# Tuning a minibinder against a clostridial flavodoxin

The target is a flavodoxin from Clostridium, a small electron-carrier protein. The site combines a helix rich in phenylalanine and isoleucine with neighboring loops, and several lysines and an arginine lie among its hydrophobic side chains.

Target sequence: MKTVIIYSTKHEFTKDCSIKLSQKLNGDVELFNLKENNDVKLDQYDNVIIGSPIYMGQILKEIQKFCMENLDKLKDKNIGLFLCGMSEEKKMQEFFNAFPEALLNKSIVKECFGGAFIFKKMNFFEKFIVKRITKSSDDMMKNEEENIDKFAQKFNLIEK

The starting design, a helical minibinder of 64 residues: NREDIILLLVRALEDASSFEDAEAILESYDEEYGITFEDLVEVYMEYDDDELDAAIAEAERRAQ

A model of the two together, with the target as the first chain:
């Protein structure tokens, strides 16, 4: 079983989460950062995990484009989705707003990894943006590792 | 242009002394230029960190 984690990141938090997740997954796992290269060859992978930070219901444009351009190929894969920077209370609404419906219906795991590392690496302007969006910043900081473990446990169960 | 005004708003927010001051700055740009918080987020989402810094610097040059 061969897995790729396809992600993009603004402040390396999503990269850090992708690395942590890869260390907990079974089998061969490769990381692919769409900010660095947009030419991923999906045919070689059985499992595709897609991750992005999210701001006001929008994922990064390169992740949006990747999902739309590769939707037909992705339908034949085991799909996992994760988002960084949202509260658990709005989790499902933000997934529905961020990803195409066909991809959401195909996905077997959807988790929010929080935004604690994003906040620590932010300048004042970025902290202002996040504070205005979230209203409850402390909860995001506390759940990162637990939710990465939860994602990995669910995804490893389908390793066949 | 409008994107340049938004980029200058980013600079003003970077220099704010508190979240309260940042709210006042944002409100003043909305009143004067019709620039909303959503407009600000959209520009922020469009640029990587290095690209945003460069775009702000270019906007500042054009404002001279």
């Amino acid at each position: 079983m061969k897995t790729v984690i396809i992600y993009s990141t603004k402040h390396e938090f999503t990269k850090d989460c992708s690395i942590k997740l890869s260390q907990k997954l079974n089998g061969d796992v490769e990381l692919f950062n769409l900010k660095e290269n947009n030419d991923v060859k999906l045919d070689q992978y059985d499992n595709v995990i897609i991750g992005s930070p999210i701001y006001m219901g929008q994922i990064l444009k390169e992740i949006q484009k990747f999902c739309m351009e590769n939707l037909d190929k992705l339908k034949d894969k085991n799909i996992g989705l994760f988002l960084c920077g949202m509260s658990e209370e709005k989790k499902m609404q933000e997934f529905f707003n961020a990803f195409p419906e066909a991809l959401l219906n195909k996905s077997i795991v959807k988790e929010c990894f929080g935004g604690a590392f994003i906040f620590k690496k932010m300048n004042f302007f970025e902290k202002f943006i996040v504070k205005r969006i979230t209203k409850s910043s402390d909860d995001m900081m506390k759940n990162e590792e637990e939710n990465i473990d939860k994602f990995a446990q669910k995804f490893n169960l389908i390793e066949k | 242009n409008r994107e340049d005004i938004i980029l200058l708003l980013v600079r003003a927010l970077e220099d704010a002394s508190s979240f309260e001051d940042a709210e006042a700055i944002l409100e003043s740009y909305d009143e004067e230029y019709g620039i909303t918080f959503e407009d600000l987020v959209e520009v922020y989402m469009e640029y990587d960190d290095d690209e945003l810094d460069a775009a702000i610097a270019e906007a500042e040059r054009r404002a001279q």

Every structure and outcome here is a computed prediction, and none rests on a binding measurement. Each variant is built on the template, meaning the best design so far, and is compared with it. Substitutions always refer to the binder.

1. Problem: What does E23V, in helix 2, do to the starting design? Solution: The variant is predicted to bind worse. Binder Glu23 lies against target Phe128 and forms a salt bridge with Arg132. Valine cannot pair with that charge, a likely cause of the loss, although the variant has no reliable modelled position on the target. The template stays.

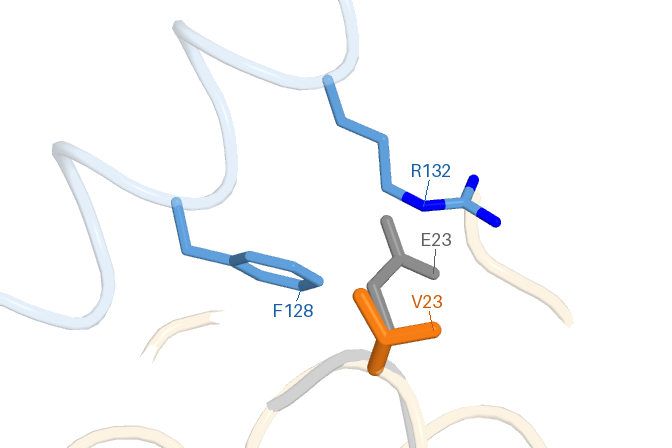
E23V laid onto the earlier design's pose near target Phe128 and Arg132, with the old side chain gray, the new one orange and target residues blue. The close-ups each come from a single predicted structure, whose polar contacts are dashed; the text follows the consensus of the predictions, so the two can differ.

2. Problem: How do E14R in helix 1 and M45F in helix 3 fare together? Solution: They are predicted to diminish binding and are dropped. In the template, Glu14 touches target Phe125, and Met45 rests on target Tyr55 and Leu60. A rigid ring may fit there less easily than flexible methionine, but the new contacts are uncertain, and this pair alone cannot assign blame.

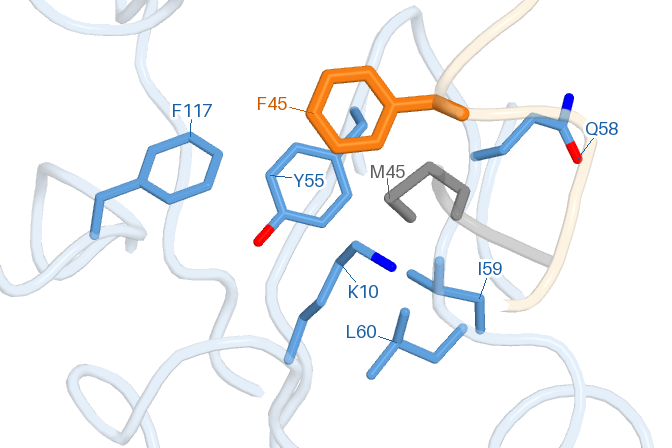
M45F among target residues including Tyr55, Gln58, Ile59 and Leu60.

3. Problem: What if helix 2 takes both F19M and E23R? Solution: Worse binding is predicted, so neither is kept. Binder Phe19 spans target Phe124, Lys127, Phe128 and Lys131, while binder Glu23 pairs with target Arg132. No dependable complex emerges, but losing a broad ring and bringing two arginines together could each be costly.

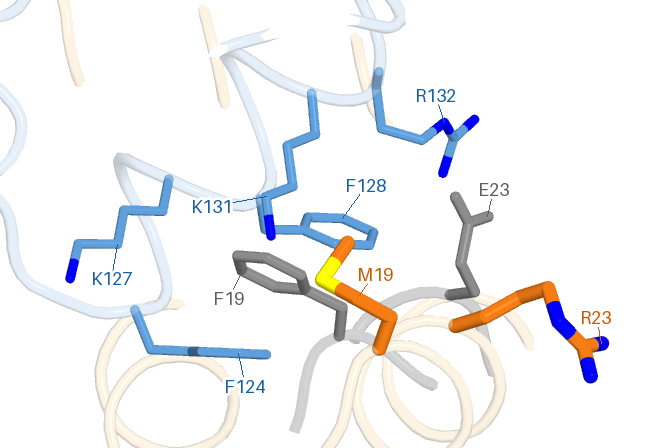
F19M and E23R with target Phe124, Lys127, Phe128, Lys131 and Arg132.

4. Problem: What comes of E14D, Y44L and A55L, in helices 1, 3 and 4? Solution: This combination is predicted to bind worse and is set aside. Binder Tyr44 contacts target Lys10, Tyr55, Phe125 and Ile129 and hydrogen-bonds to His11 and Glu126, whereas binder Glu14 touches only target Phe125 and binder Ala55 has no lasting partner. Leucine's lack of a ring or polar group makes Y44L a suspect, though the variant cannot be placed reliably.

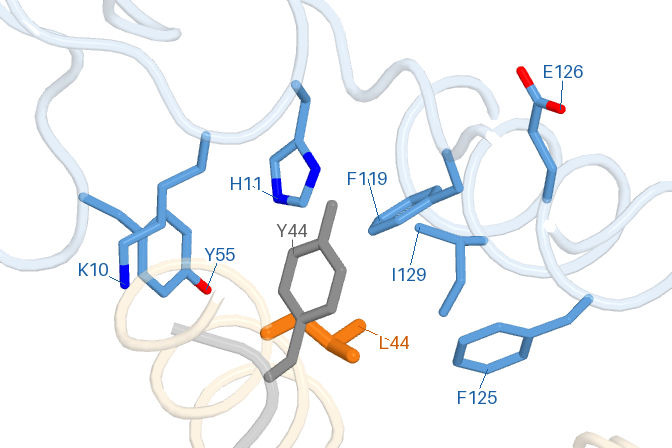
Y44L with target residues including Lys10, His11, Tyr55 and Glu126.

5. Problem: Does binding shift with F37Y in helix 3 and D48T in the following loop? Solution: Predicted binding is about the same, and the template stands. Binder Tyr37 keeps target Met56, Ile129 and Arg132, loses Ile133 and adds a hydrogen bond to the Ile129 backbone. Binder Thr48 gives up the salt bridge to target Lys35, while binder Glu42 gains one to target Lys61. These and other small exchanges may cancel out.

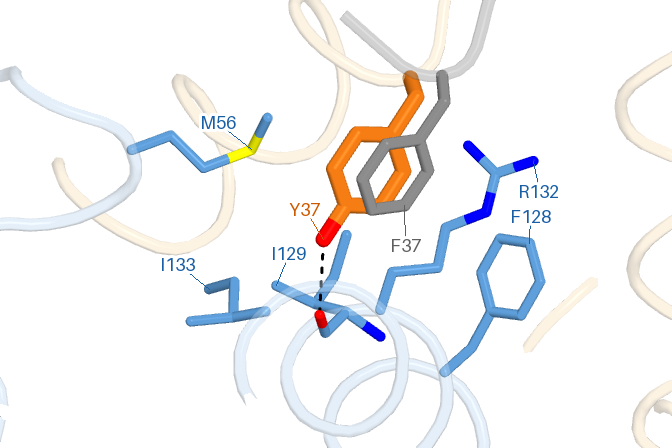
F37Y with target Met56, Phe128, Ile129, Arg132 and Ile133.

6. Problem: How does helix 3 respond to F37M with M45S? Solution: The pair is predicted to diminish binding and is discarded. Binder Phe37 covers target Met56, Ile129, Arg132 and Ile133, and binder Met45 covers target Tyr55 and Leu60. Small, polar serine probably leaves hydrophobic surface bare, but without a trustworthy structure or separate tests, either substitution could be responsible.

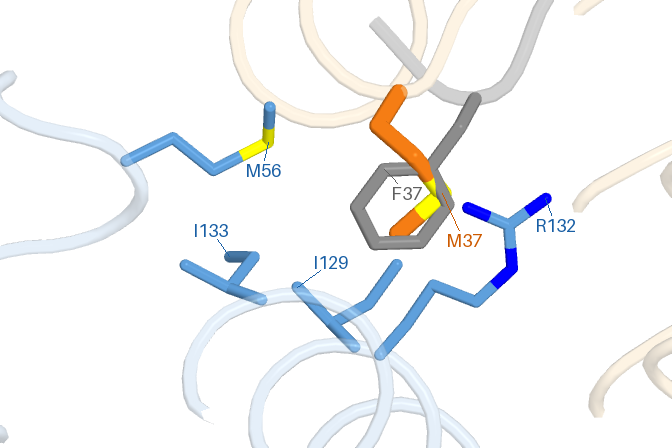
F37M with target Met56, Ile129, Arg132 and Ile133.

7. Problem: What happens when E14R in helix 1 joins E23D in helix 2? Solution: The variant is predicted to bind better and becomes the template. Binder Asp23 leaves target Phe128 but retains the salt bridge to Arg132, and binder Arg14 only grazes target Asn123, Phe124 and Phe125. Elsewhere, binder Phe19, Leu40 and Leu52 gain contacts with target Ser137, Phe128 and Phe125, respectively. The benefit may come from this resettling, and neither substitution can claim it alone.

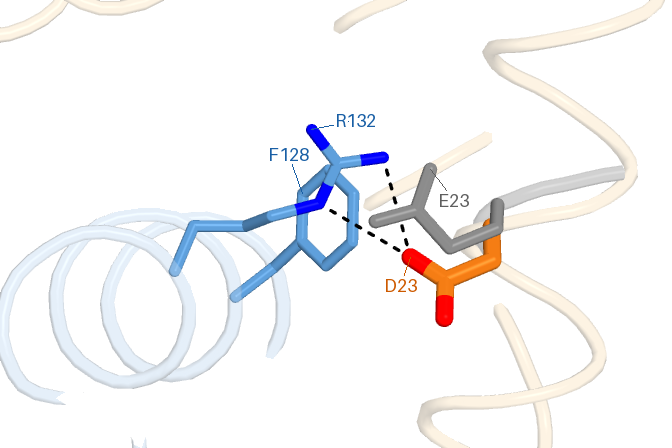
E23D with target Phe128 and Arg132.

8. Problem: What is the effect of Y47N, in the loop before helix 4, plus L52I within that helix? Solution: Binding is predicted to stay roughly level, so neither is adopted. Binder residue 47 hydrogen-bonds to target Lys10 through its backbone, which asparagine supplies just as tyrosine does. Binder Ile52 draws back from target Phe125 and binder Leu40 loses target Phe128, perhaps offset by binder Glu46 settling against target Lys61.

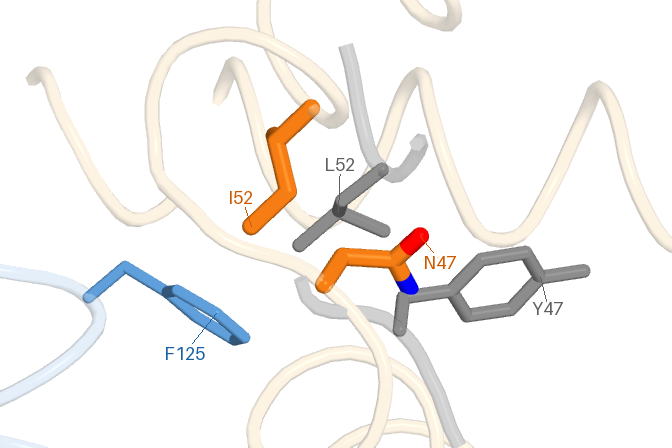
Y47N and L52I with target Phe125.

9. Problem: What does M45F do by itself in helix 3? Solution: It is predicted to diminish binding, and methionine stays. In the current template, Met45 nestles among target Tyr55, Gln58, Ile59 and Leu60, while the variant finds no convincing position. With the substitution isolated, the likely reading is that this pocket accommodates a slender, flexible chain more readily than a wide ring.

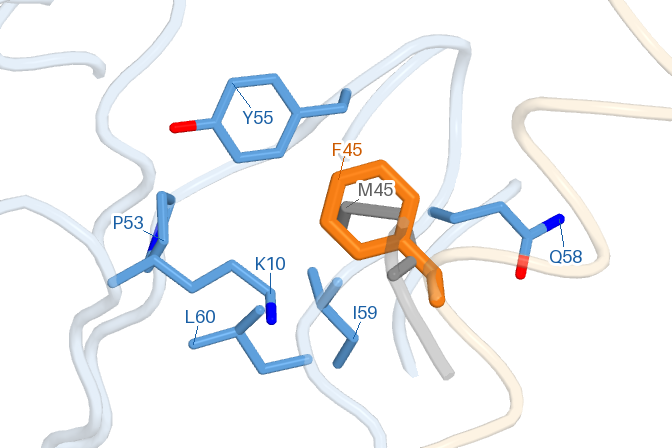
M45F with target Lys10, Pro53, Tyr55, Gln58, Ile59 and Leu60.

10. Problem: How does the design fare with L26H in helix 2 plus Y44H and E46Q in helix 3? Solution: Together they are predicted to boost binding, and all three enter the template. Binder His26 keeps target Phe128 and adds a hydrogen bond to Arg132. Binder His44 retains target Lys10, Tyr55, Phe125 and Glu126 but loses His11 and Ile129. Binder Gln46 preserves a backbone hydrogen bond to target Lys61 and now lies against it too. Side chains that both pack and hydrogen-bond may suit this mixed surface, though their individual shares are unknown.

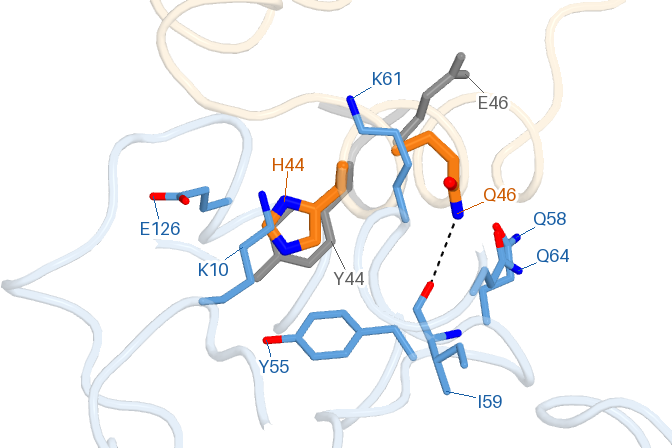
Y44H and E46Q with target residues including Lys10, Tyr55, Lys61, Gln64 and Glu126.

11. Problem: What follows from the adjacent helix 3 substitutions L40I and V41E? Solution: The variant is predicted to bind far worse and is rejected. Binder Leu40 sits on target Phe125 and Phe128, and binder Val41 on target Tyr55, Met56 and Ile129. The new arrangement is unresolved. Burying a charge in this hydrophobic center is probably expensive, and isoleucine's different branching may add to the cost.

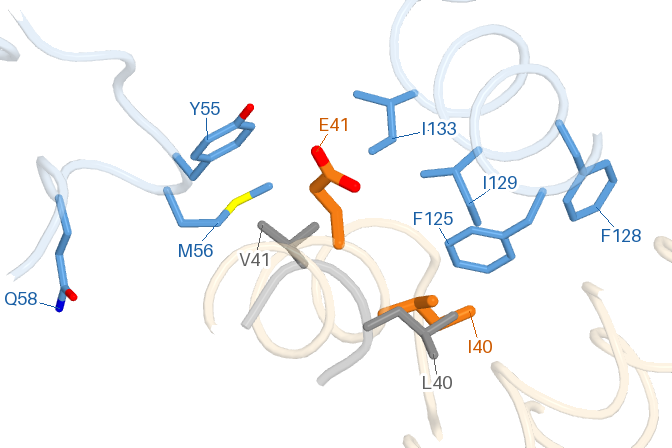
V41E and L40I with target residues including Tyr55, Met56, Phe125, Phe128 and Ile129.

12. Problem: Does E42A, in helix 3, make a difference? Solution: It is predicted to boost binding and is carried forward. Both glutamate and alanine merely brush target Gln58, so the contacts do not explain the gain. Alanine's strong preference for helices, or the removal of a charge near the interface, might contribute.

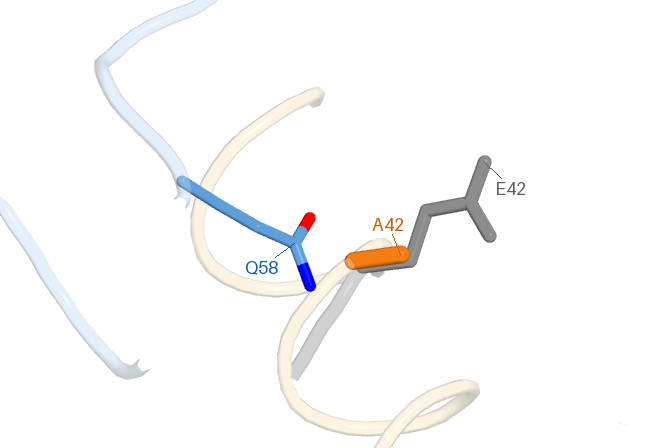
E42A beside target Gln58.

13. Problem: Where do V43L in helix 3 and D48S in the next loop lead? Solution: The design is predicted to bind worse, leaving the template as it is. Binder Val43 touches target Phe125, but Leu43 has no consistent partner. Binder Ser48 keeps a faint contact with target Lys10 and loses the one with Lys35, and the salt bridge from binder Glu51 to target Lys61 also disappears. Any of these losses could matter.

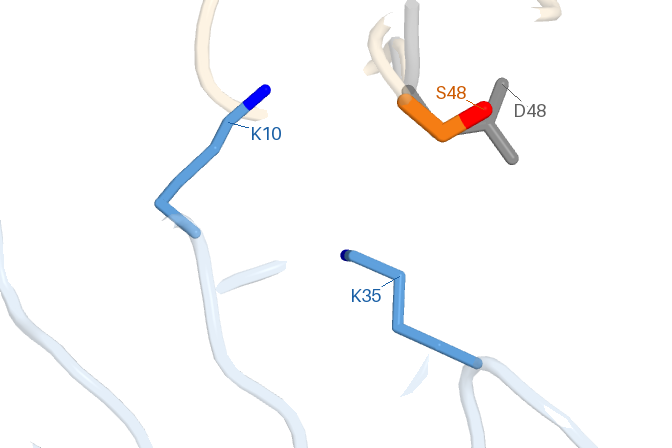
D48S with target Lys10 and Lys35.

14. Problem: What about D30N in helix 2 combined with F37L in helix 3? Solution: Better binding is predicted, making this the template. Binder residue 30 has no stable target contact in either form. Binder Leu37 holds target Met56, Ile129 and Arg132 while giving up Phe128 and Ile133, and the backbone of binder Glu38 gains a hydrogen bond to target Gln58. A smaller side chain may let helix 3 seat differently, but the charge removed by D30N could also count.

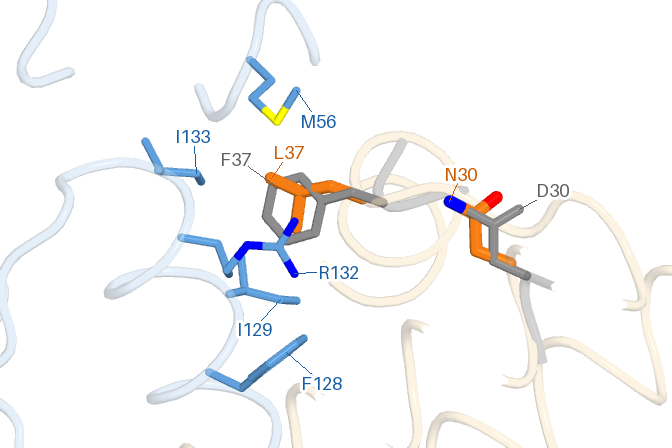
F37L and D30N with target Met56, Phe128, Ile129, Arg132 and Ile133.

15. Problem: How does M45L, in helix 3, compare with the template? Solution: Leucine is predicted to diminish binding and is not retained. Like methionine, it meets target Tyr55, Gln58, Ile59 and Leu60 and makes a backbone-to-backbone hydrogen bond with Lys61. Only the contact between binder Val43 and target Phe125 is lost. The contacts explain little here, but a branched chain may fill the pocket less comfortably.

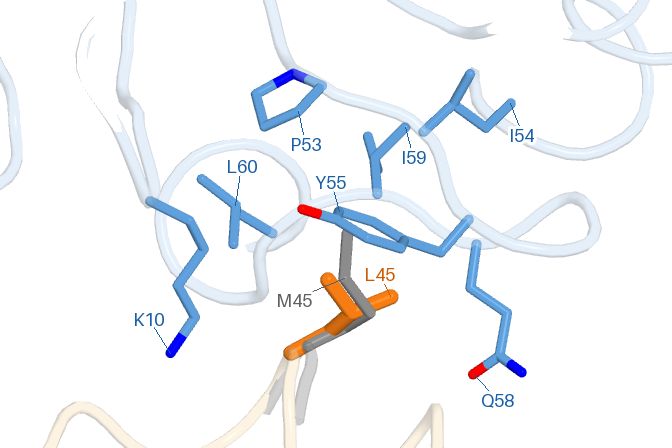
M45L with target residues including Tyr55, Gln58, Ile59 and Leu60.

16. Problem: What results from A16G, in the loop after helix 1, and A22F in helix 2? Solution: They are predicted to diminish binding sharply, so both alanines remain. Binder Ala16 lies against target Phe124, and binder Ala22 against target Phe128. The variant has no credible bound arrangement. A bulky ring could crowd a spot where a methyl group already reaches the target, and glycine could loosen the loop.

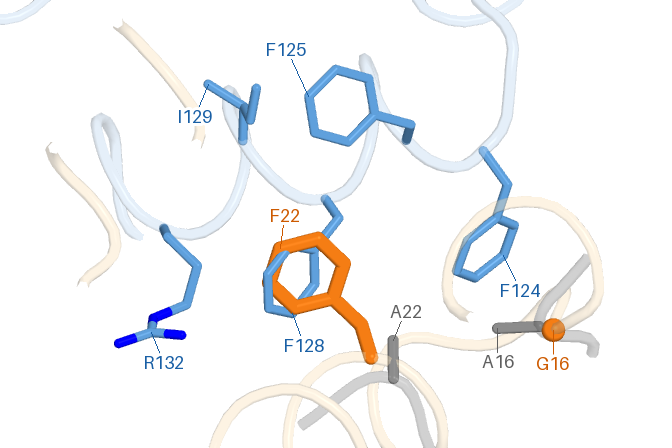
A22F and A16G laid onto the earlier design's pose, near target residues including Phe124, Phe125 and Phe128.

17. Problem: What does F19Y change in helix 2? Solution: Predicted binding hardly moves, and the template keeps phenylalanine. Both rings contact target Phe124, Lys127, Phe128 and Lys131. This suggests that the shared aromatic surface does the work, with the added hydroxyl tolerated but offering no clear advantage.

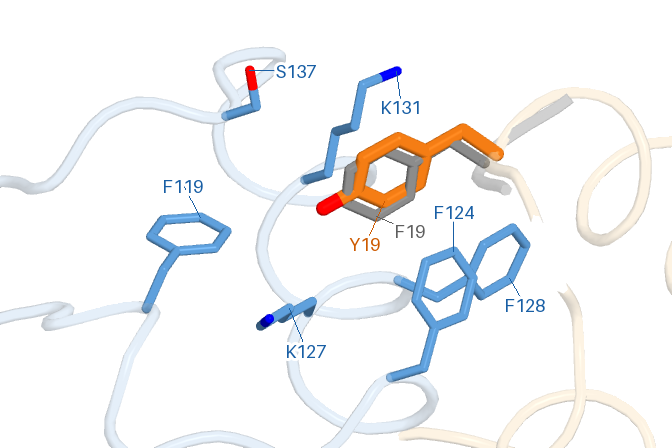
F19Y with target residues including Phe124, Lys127, Phe128 and Lys131.

18. Problem: How do A42E, M45E and Q46G act together in helix 3? Solution: The variant is predicted to bind far worse and is dropped. Binder Ala42 only skims target Gln58, but binder Met45 fills the pocket by target Tyr55 and Leu60, and binder Gln46 engages target Lys61 and Gln64. No reliable complex is obtained. Reversing a favorable substitution, burying a charge and putting glycine in a helix could all contribute.

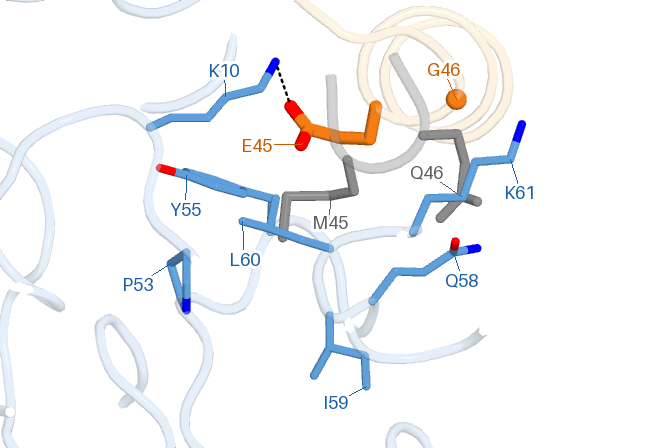
M45E and Q46G with target residues including Tyr55, Gln58, Leu60 and Lys61.

The best design overall is variant 14, which is predicted to bind far better than the start and has a confidently modelled interface. It carries E14R, E23D, L26H, D30N, F37L, E42A, Y44H and E46Q.

Final sequence: NREDIILLLVRALRDASSFEDADAIHESYNEEYGITLEDLVAVHMQYDDDELDAAIAEAERRAQ

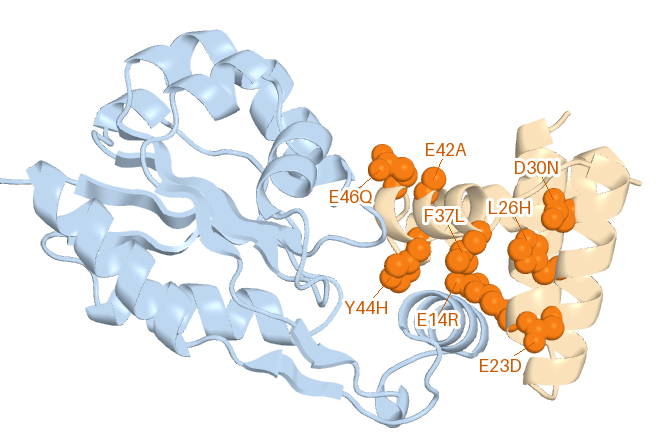
The final complex, with the target pale blue, the binder pale orange and side chains that differ from the start as orange spheres.

What does this target want from a binder? The predictions favor hydrophobic cover for target Phe124, Phe125 and Phe128, supplied by binder Val10, Leu13, Ala16, Phe19, Ala22, Leu40 and Val43. Binder position 19 accepts phenylalanine or tyrosine, while 16 and 22 seem best left as alanine. Binder Leu37 and Val41 extend the cover to target Met56. The clearest preference is for methionine at binder position 45, where both phenylalanine and leucine fall short as single substitutions.

Around this center, the predictions favor alanine at binder position 42 and, as a group, His26, His44 and Gln46, which combine packing with hydrogen bonds. An acidic residue at binder position 23 also appears preferable, although its salt bridge to target Arg132 is not among the final contacts. The changes to avoid, judging from combined substitutions, are charge at binder positions 41 and 45, bulk at 22, and glycine at 16 or 46.